Researcher: The site on this bacterial PadR family transcriptional regulator mixes aromatic and aliphatic side chains with charges of both signs. A binder has to cover the greasy parts without leaving polar groups cut off from water and unpaired.

The target sequence is: MYKELVMAKTNAAFMSGIPELVVLRLLSRSEMYGYELIRAIRLTSGESIVLAEGVVYPTLHGLEQRGLLKAKEKLVKGRLRVYYQTTAKGKKRLVELENDWHRINNGVEAILRRVVCQN

The starting design, a 64-residue helical minibinder, is: MLKLLKEMRDEVISQFDKVFYNVREALKENNGKLSPATSKAASKALEVFMSQSEELERLIKEEE

Backbone model:
Amino acid sequence: MYKELVMAKTNAAFMSGIPELVVLRLLSRSEMYGYELIRAIRLTSGESIVLAEGVVYPTLHGLEQRGLLKAKEKLVKGRLRVYYQTTAKGKKRLVELENDWHRINNGVEAILRRVVCQN
Amino acid sequence: MLKLLKEMRDEVISQFDKVFYNVREALKENNGKLSPATSKAASKALEVFMSQSEELERLIKEEE
Repeated sequence: MYKELVMAKTNAAFMSGIPELVVLRLLSRSEMYGYELIRAIRLTSGESIVLAEGVVYPTLHGLEQRGLLKAKEKLVKGRLRVYYQTTAKGKKRLVELENDWHRINNGVEAILRRVVCQN
Repeated sequence: MLKLLKEMRDEVISQFDKVFYNVREALKENNGKLSPATSKAASKALEVFMSQSEELERLIKEEE
């Protein structure tokens, strides 16, 4: 419900933070290579947020450039894989994004409860 | 048949890895910018490989 309402009434600033939040959260829990990360996003997001529009690759690049992710190249079965992990700076940013999301979500819930309760 | 399905899945993932690496390198070389057409083409290619690997994973689970 609230996820769909957020998407339906979203301003650009709210939606621009969702890819960063998702990527930083997933990569804060474990190091992942590109395939694993994309698969994890598909499994957790459903289809609503991320893969259909090529948002993830520019998001990864931007986060790496800002020092919020670190990337390592590892040779696996004769092929280079790129592994990502959220840095200490990235974890600080993640906390900020999670707090912002909760504040917005609480405000939206309060408004929706008032509308529903007005009969 | 299980061995064949696993080998096919691993090959598809390897193709995904190659394209993913090349996209990352292209973003680095172009200051984080790809043309919209190139970005869309790259995203579609990676989506195809991901869909293929997931279908193979489903078939593997059916055989197990």

Modeller: All the structures and changes in binding discussed here come from computation, not experiment.

Researcher: The binder's K18, in helix 1, has no stable contact with the target. What does K18A do?

Modeller: It is expected to enhance affinity, and it becomes the running best. A18 rests against target R79 in place of binder S14, and binder D10 gains a salt bridge to target K77. Removing a positive charge may ease the approach to these basic residues.

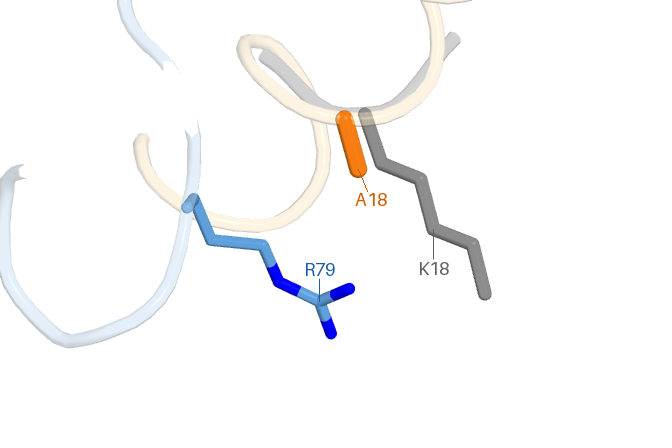
K18A near target R79, with the old side chain gray, the new one orange and the target's residues blue. Dashes in these pictures mark polar contacts in a single prediction; only those that persist from model to model count as bonds in the text.

Researcher: Binder F16 touches target Y35 and I38, while binder R24 forms salt bridges with target E64 and E73 and touches V82. What about F16Y+R24Y?

Modeller: The pair is expected to reduce affinity. Y16 keeps only target Y35, and Y24 lies against target E73, V82 and Y84. That packing may not repay the lost salt bridges, though the mutations aren't separated here.

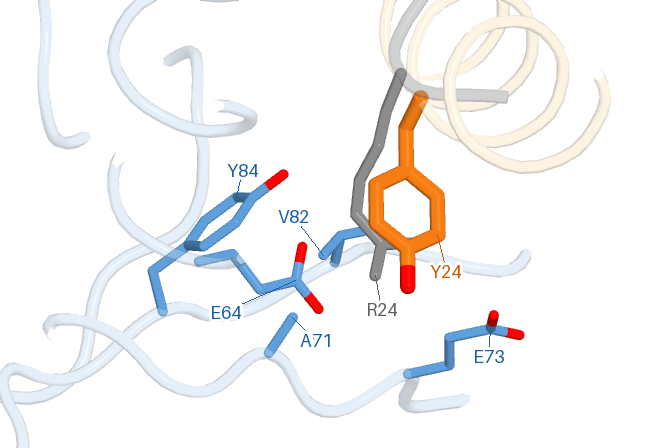
R24Y among target E64, E73, V82 and Y84.

Researcher: And F16Y+L46M, where binder L46, in helix 2, contacts target Y57?

Modeller: Expected affinity is about the same, so the running best stands. Y16 trades target I38 for a hydrogen bond to target E53, and M46 reaches target E53 and Y57. Gains and losses may cancel.

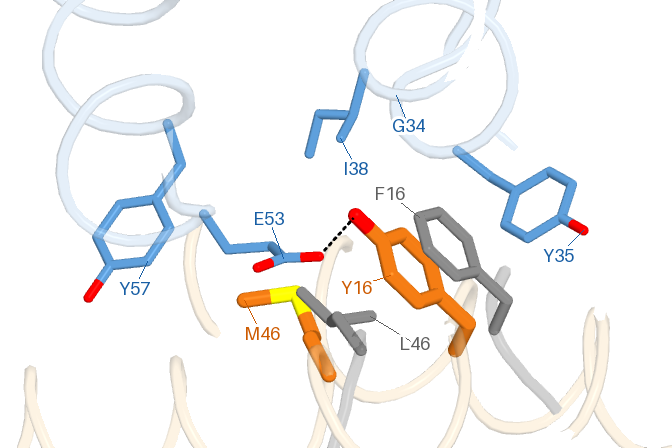
F16Y+L46M with target Y35, I38, E53 and Y57.

Researcher: Binder F20 sits against target G34, I38, L60 and Y84, and binder S43 hydrogen-bonds to the backbone of target G54. How does F20Q+R24Y+S43N fare?

Modeller: It is expected to reduce affinity sharply. On the target, Q20 touches only Y57, Y24 meets A71 and V82, and N43 touches G54 without the hydrogen bond. Polar glutamine probably fills the phenyl ring's hydrophobic niche poorly, and R24's salt bridges are gone too.

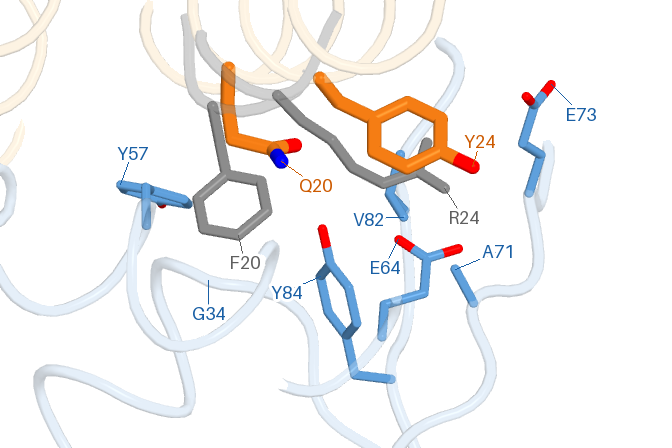
F20Q+R24Y with target G34, Y57, A71 and V82.

Researcher: Q15K+F20Q+R24Y keeps binder S43 and instead changes Q15, which has no lasting target contact. What happens?

Modeller: Again, a large reduction in affinity is expected. K15 finds no partner, Q20 touches target Y57, and Y24 meets target V82 and Y84. The shared F20Q+R24Y pair is the likely cause in both designs.

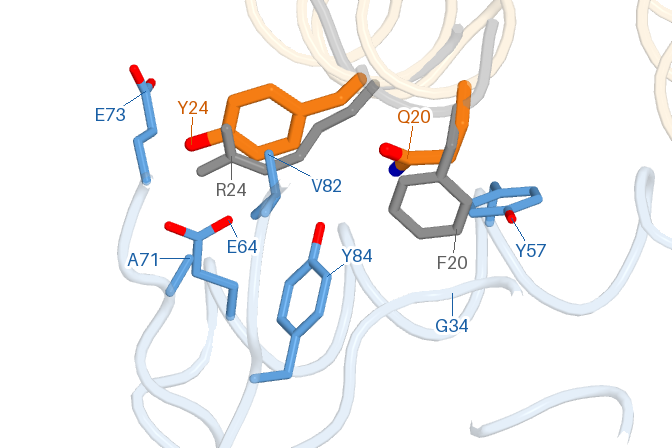
F20Q+R24Y with target G34, Y57, V82 and Y84.

Researcher: What about D17Y+A18W+S43Y?

Modeller: Binder D17 lies against target Y33 and forms a salt bridge with R81, while A18 and S43 contact target R79 and G54, respectively. Replacing them is expected to reduce affinity greatly. The binder can't be placed reliably, so its new contacts are unknown. Crowding by the rings and loss of the salt bridge are both plausible causes.

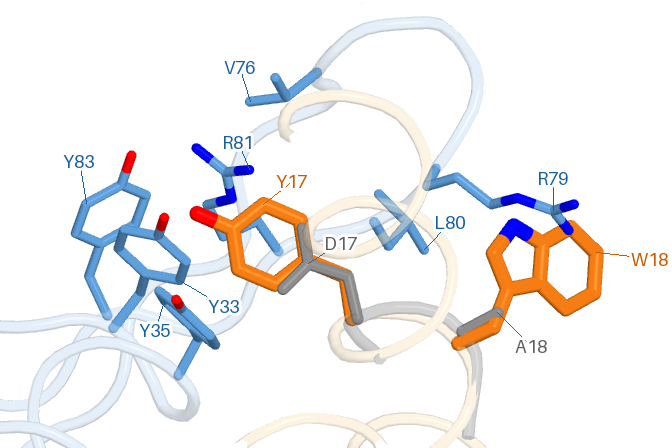
D17Y+A18W, overlaid on the earlier design's pose, near target Y33, R79 and R81.

Researcher: Does D17V alone, at that contact with target Y33 and R81, make a difference?

Modeller: By itself it is expected to reduce affinity steeply, and the binding geometry is again uncertain. Valine can't pair with arginine, which suggests the aspartate's salt bridge helps anchor helix 1.

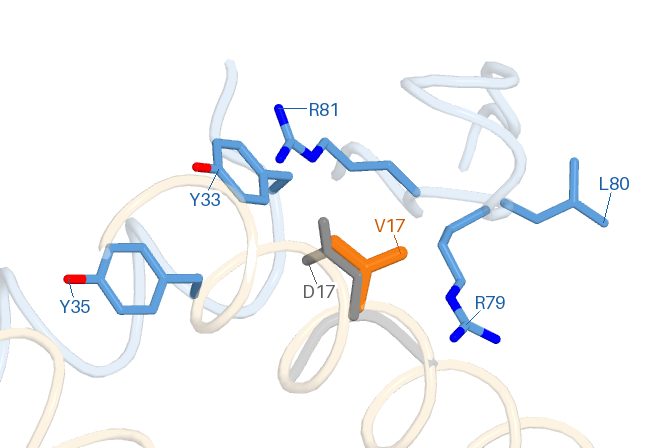
D17V, overlaid on the earlier design's pose, near target Y33 and R81.

Researcher: Binder L27 contacts target Y57 and H61, binder E47 has no regular partner, and binder E54 grazes target R39 and R42. What comes of L27F+E47Y+E54G?

Modeller: Expected affinity drops a long way. F27 adds target P58, Y47 brushes target L51, and G54 makes no stable contact. These contacts hardly explain so large a drop. Glycine may destabilize helix 2 while removing a charge near the arginines, but its effect isn't isolated.

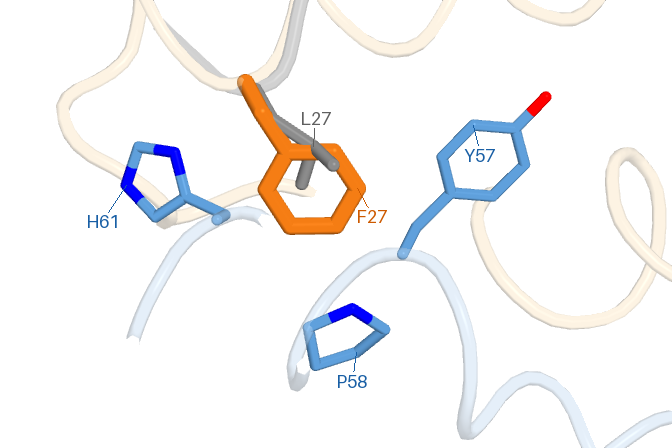
L27F beside target Y57, P58 and H61.

Researcher: And F16L+K40R+M50I?

Modeller: Binder F16 and M50 both touch target Y35 and I38, with M50 also reaching R39 and R42. Binder K40 has no steady partner. This design is expected to reduce affinity. L16 keeps only target Y35, I50 exchanges the arginines for target E53, and R40 stays free. Binder F20 also loses target L60 and Y84, so the branched replacements may shift how the helices sit.

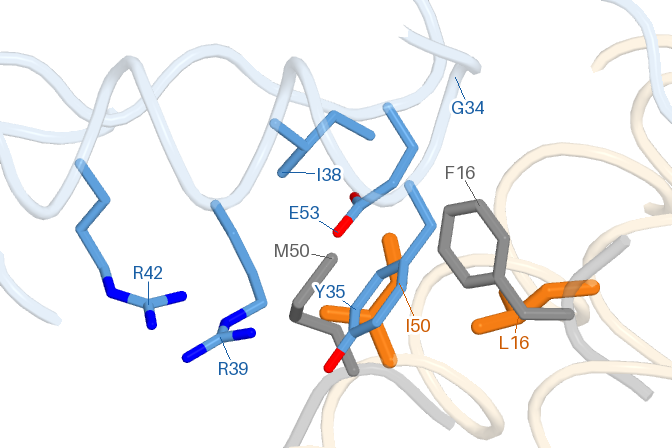
F16L+M50I with target Y35, I38, R39, R42 and E53.

Researcher: F20Y+E57Y alters the ring beside target G34, I38, L60 and Y84, plus a binder glutamate that skims target R39. What is predicted?

Modeller: Reduced affinity. Y20 hydrogen-bonds to target Y84 but loses I38, and the binder's new Y57 leans on target R39. Burying a hydroxyl may cost more than the bond returns, or the glutamate's charge may be missed.

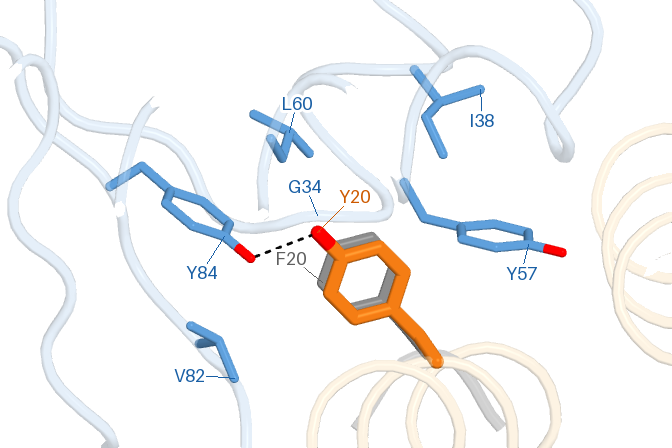
F20Y among target G34, I38, L60 and Y84.

Researcher: K40E reverses a binder charge that has no steady target contact. Does it matter?

Modeller: Affinity is expected to stay essentially unchanged. E40 is also unpaired, which probably explains why, although the backbone of binder S14 gains a hydrogen bond to target R79. The running best still carries only K18A.

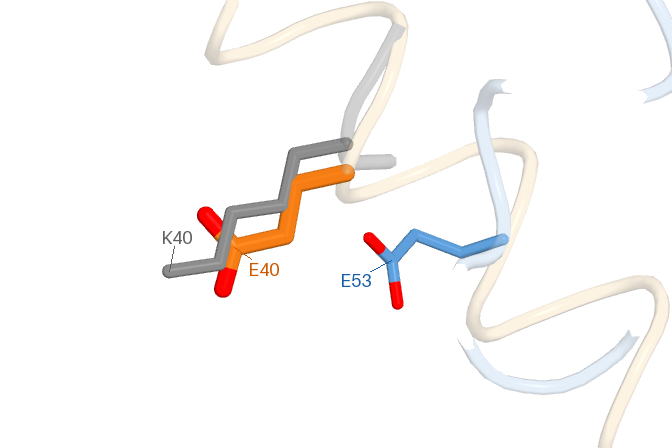
K40E shown with target E53.

Researcher: What about F20W+R24W, replacing the ring beside target L60 and Y84 and the arginine paired with target E64 and E73?

Modeller: Together they are expected to enhance affinity, and both join the running best. W20 contacts target G34, Y57 and L60 and hydrogen-bonds to Y84. W24 spreads across target L60, H61, E64, A71, V82 and Y84. The broad indole rings may bury enough surface to outweigh the lost salt bridges, though neither can be credited alone.

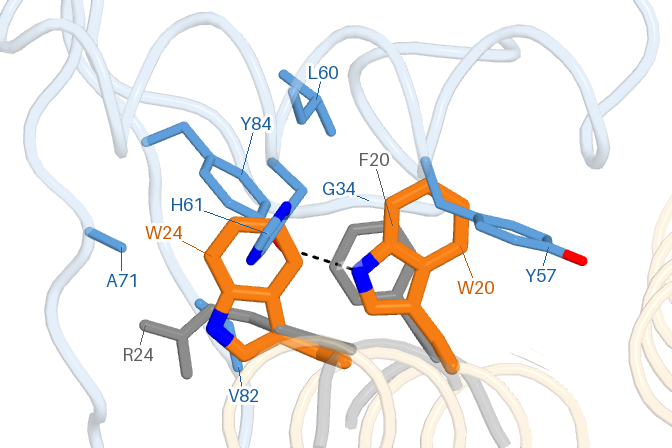
F20W+R24W with target Y57, L60, H61, V82 and Y84.

Researcher: Binder E47 now just brushes target E53. What does E47Q do?

Modeller: No appreciable change in affinity is expected, and it isn't kept. Q47 brushes the same residue, probably too lightly for the charge to matter.

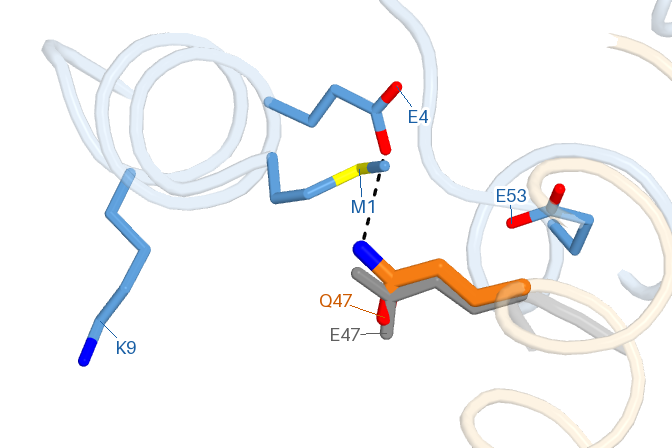
E47Q with target M1, E4, K9 and E53.

Researcher: Binder D17 still meets target Y33 and R81, and binder S43 now hydrogen-bonds to target Y57. How about D17N+S43N?

Modeller: That is expected to reduce affinity severely, and no dependable bound arrangement emerges. Asparagine resembles aspartate in shape but is neutral. Taken with D17V, this points to the charge at position 17, although S43N could contribute.

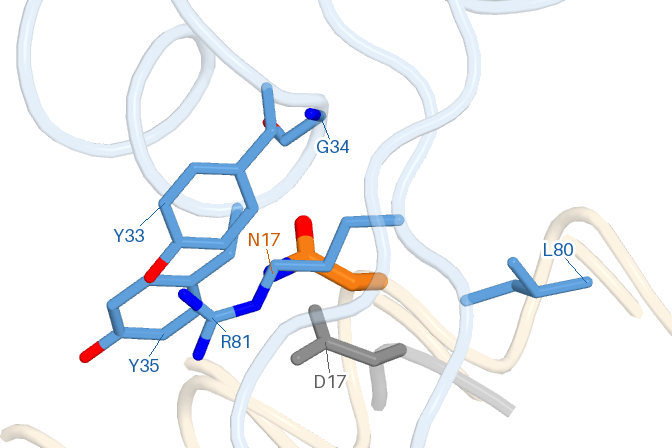
D17N, overlaid on the earlier design's pose, near target Y33 and R81.

Researcher: And S14G+F16Y+S43N?

Modeller: Binder S14 and S43 hydrogen-bond to target R79 and Y57, respectively, and F16 touches target Y35 and E53. Enhanced affinity is expected, making this the running best. G14 bonds to R79 through its backbone, Y16 adds a hydrogen bond to E53, and N43 both bonds to and rests against Y57. Binder W20 also gains target I38 and E53. A closer polar fit may be responsible, but the gain belongs to the combination, since earlier designs containing F16Y or S43N show none.

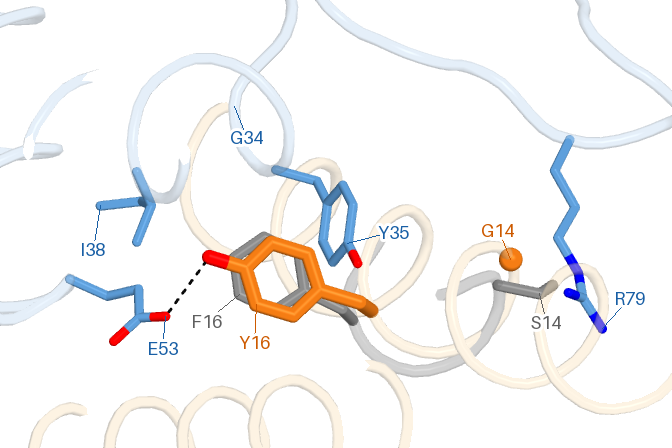
S14G+F16Y with target Y35, E53 and R79.

Researcher: Binder S53 touches target Y35 and hydrogen-bonds to it. What follows from S53E?

Modeller: The mutation is expected to reduce affinity. The glutamate keeps both interactions, so the contacts don't say why. A longer, charged side chain may be costlier to strip of water.

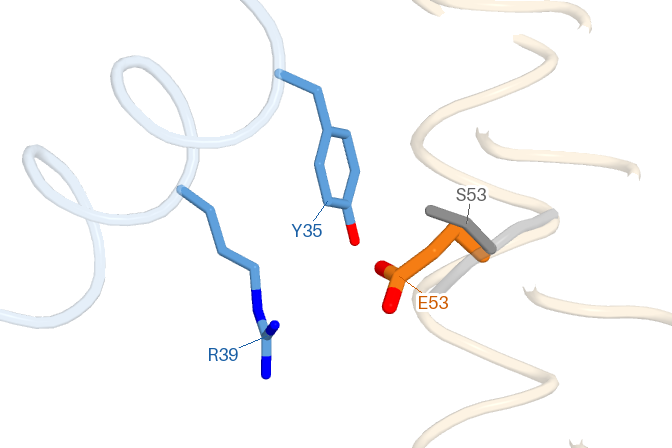
Binder S53E beside target Y35 and R39.

Researcher: Binder D10 forms a salt bridge with target K77. What about D10T?

Modeller: Expected affinity falls drastically, and the binder's position becomes uncertain. Threonine removes the charge and is a poor helix former, so an anchor is probably lost.

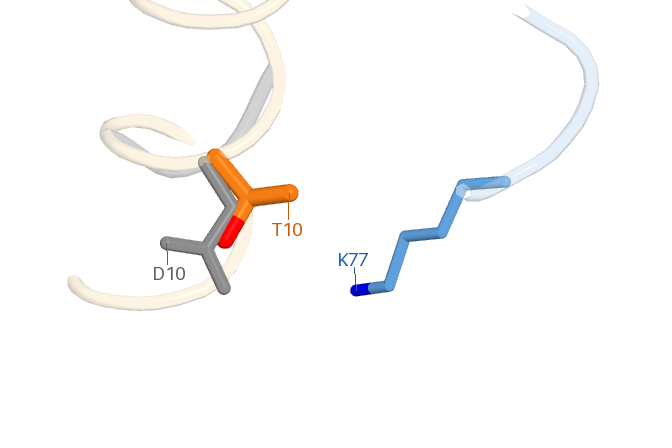
D10T, overlaid on the earlier design's pose, near target K77.

Researcher: Which design is best overall?

Modeller: The one carrying S14G+F16Y+K18A+F20W+R24W+S43N, which is expected to enhance affinity greatly over the start. Its complex is predicted with confidence.

Its sequence is: MLKLLKEMRDEVIGQYDAVWYNVWEALKENNGKLSPATSKAANKALEVFMSQSEELERLIKEEE

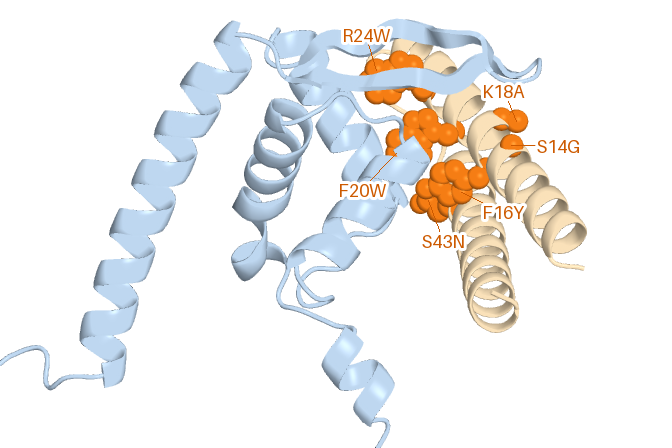
The whole final complex, with the target pale blue, the binder pale orange and side chains that differ from the start as orange spheres.

Researcher: So what does this target want from a binder?

Modeller: The predictions favor aspartates at binder positions 10 and 17, paired with target K77 and R81, and tryptophans together at 20 and 24, covering the patch around target L60, V82 and Y84. They favor a small side chain at 18 and, as a set, G14, Y16 and N43, which hydrogen-bond to target R79, E53 and Y57. Binder I13, M50 and S53 surround target Y35, while binder V23, L27 and L46 cover target Y57, and binder E54 pairs with target R39 and R42.

They argue against neutralizing either aspartate or putting glutamate at binder position 53. With less certainty, because the mutations come in combinations, they also disfavor glutamine or tyrosine at 20, tyrosine at 24, branched replacements at 16 and 50, and glycine at 54.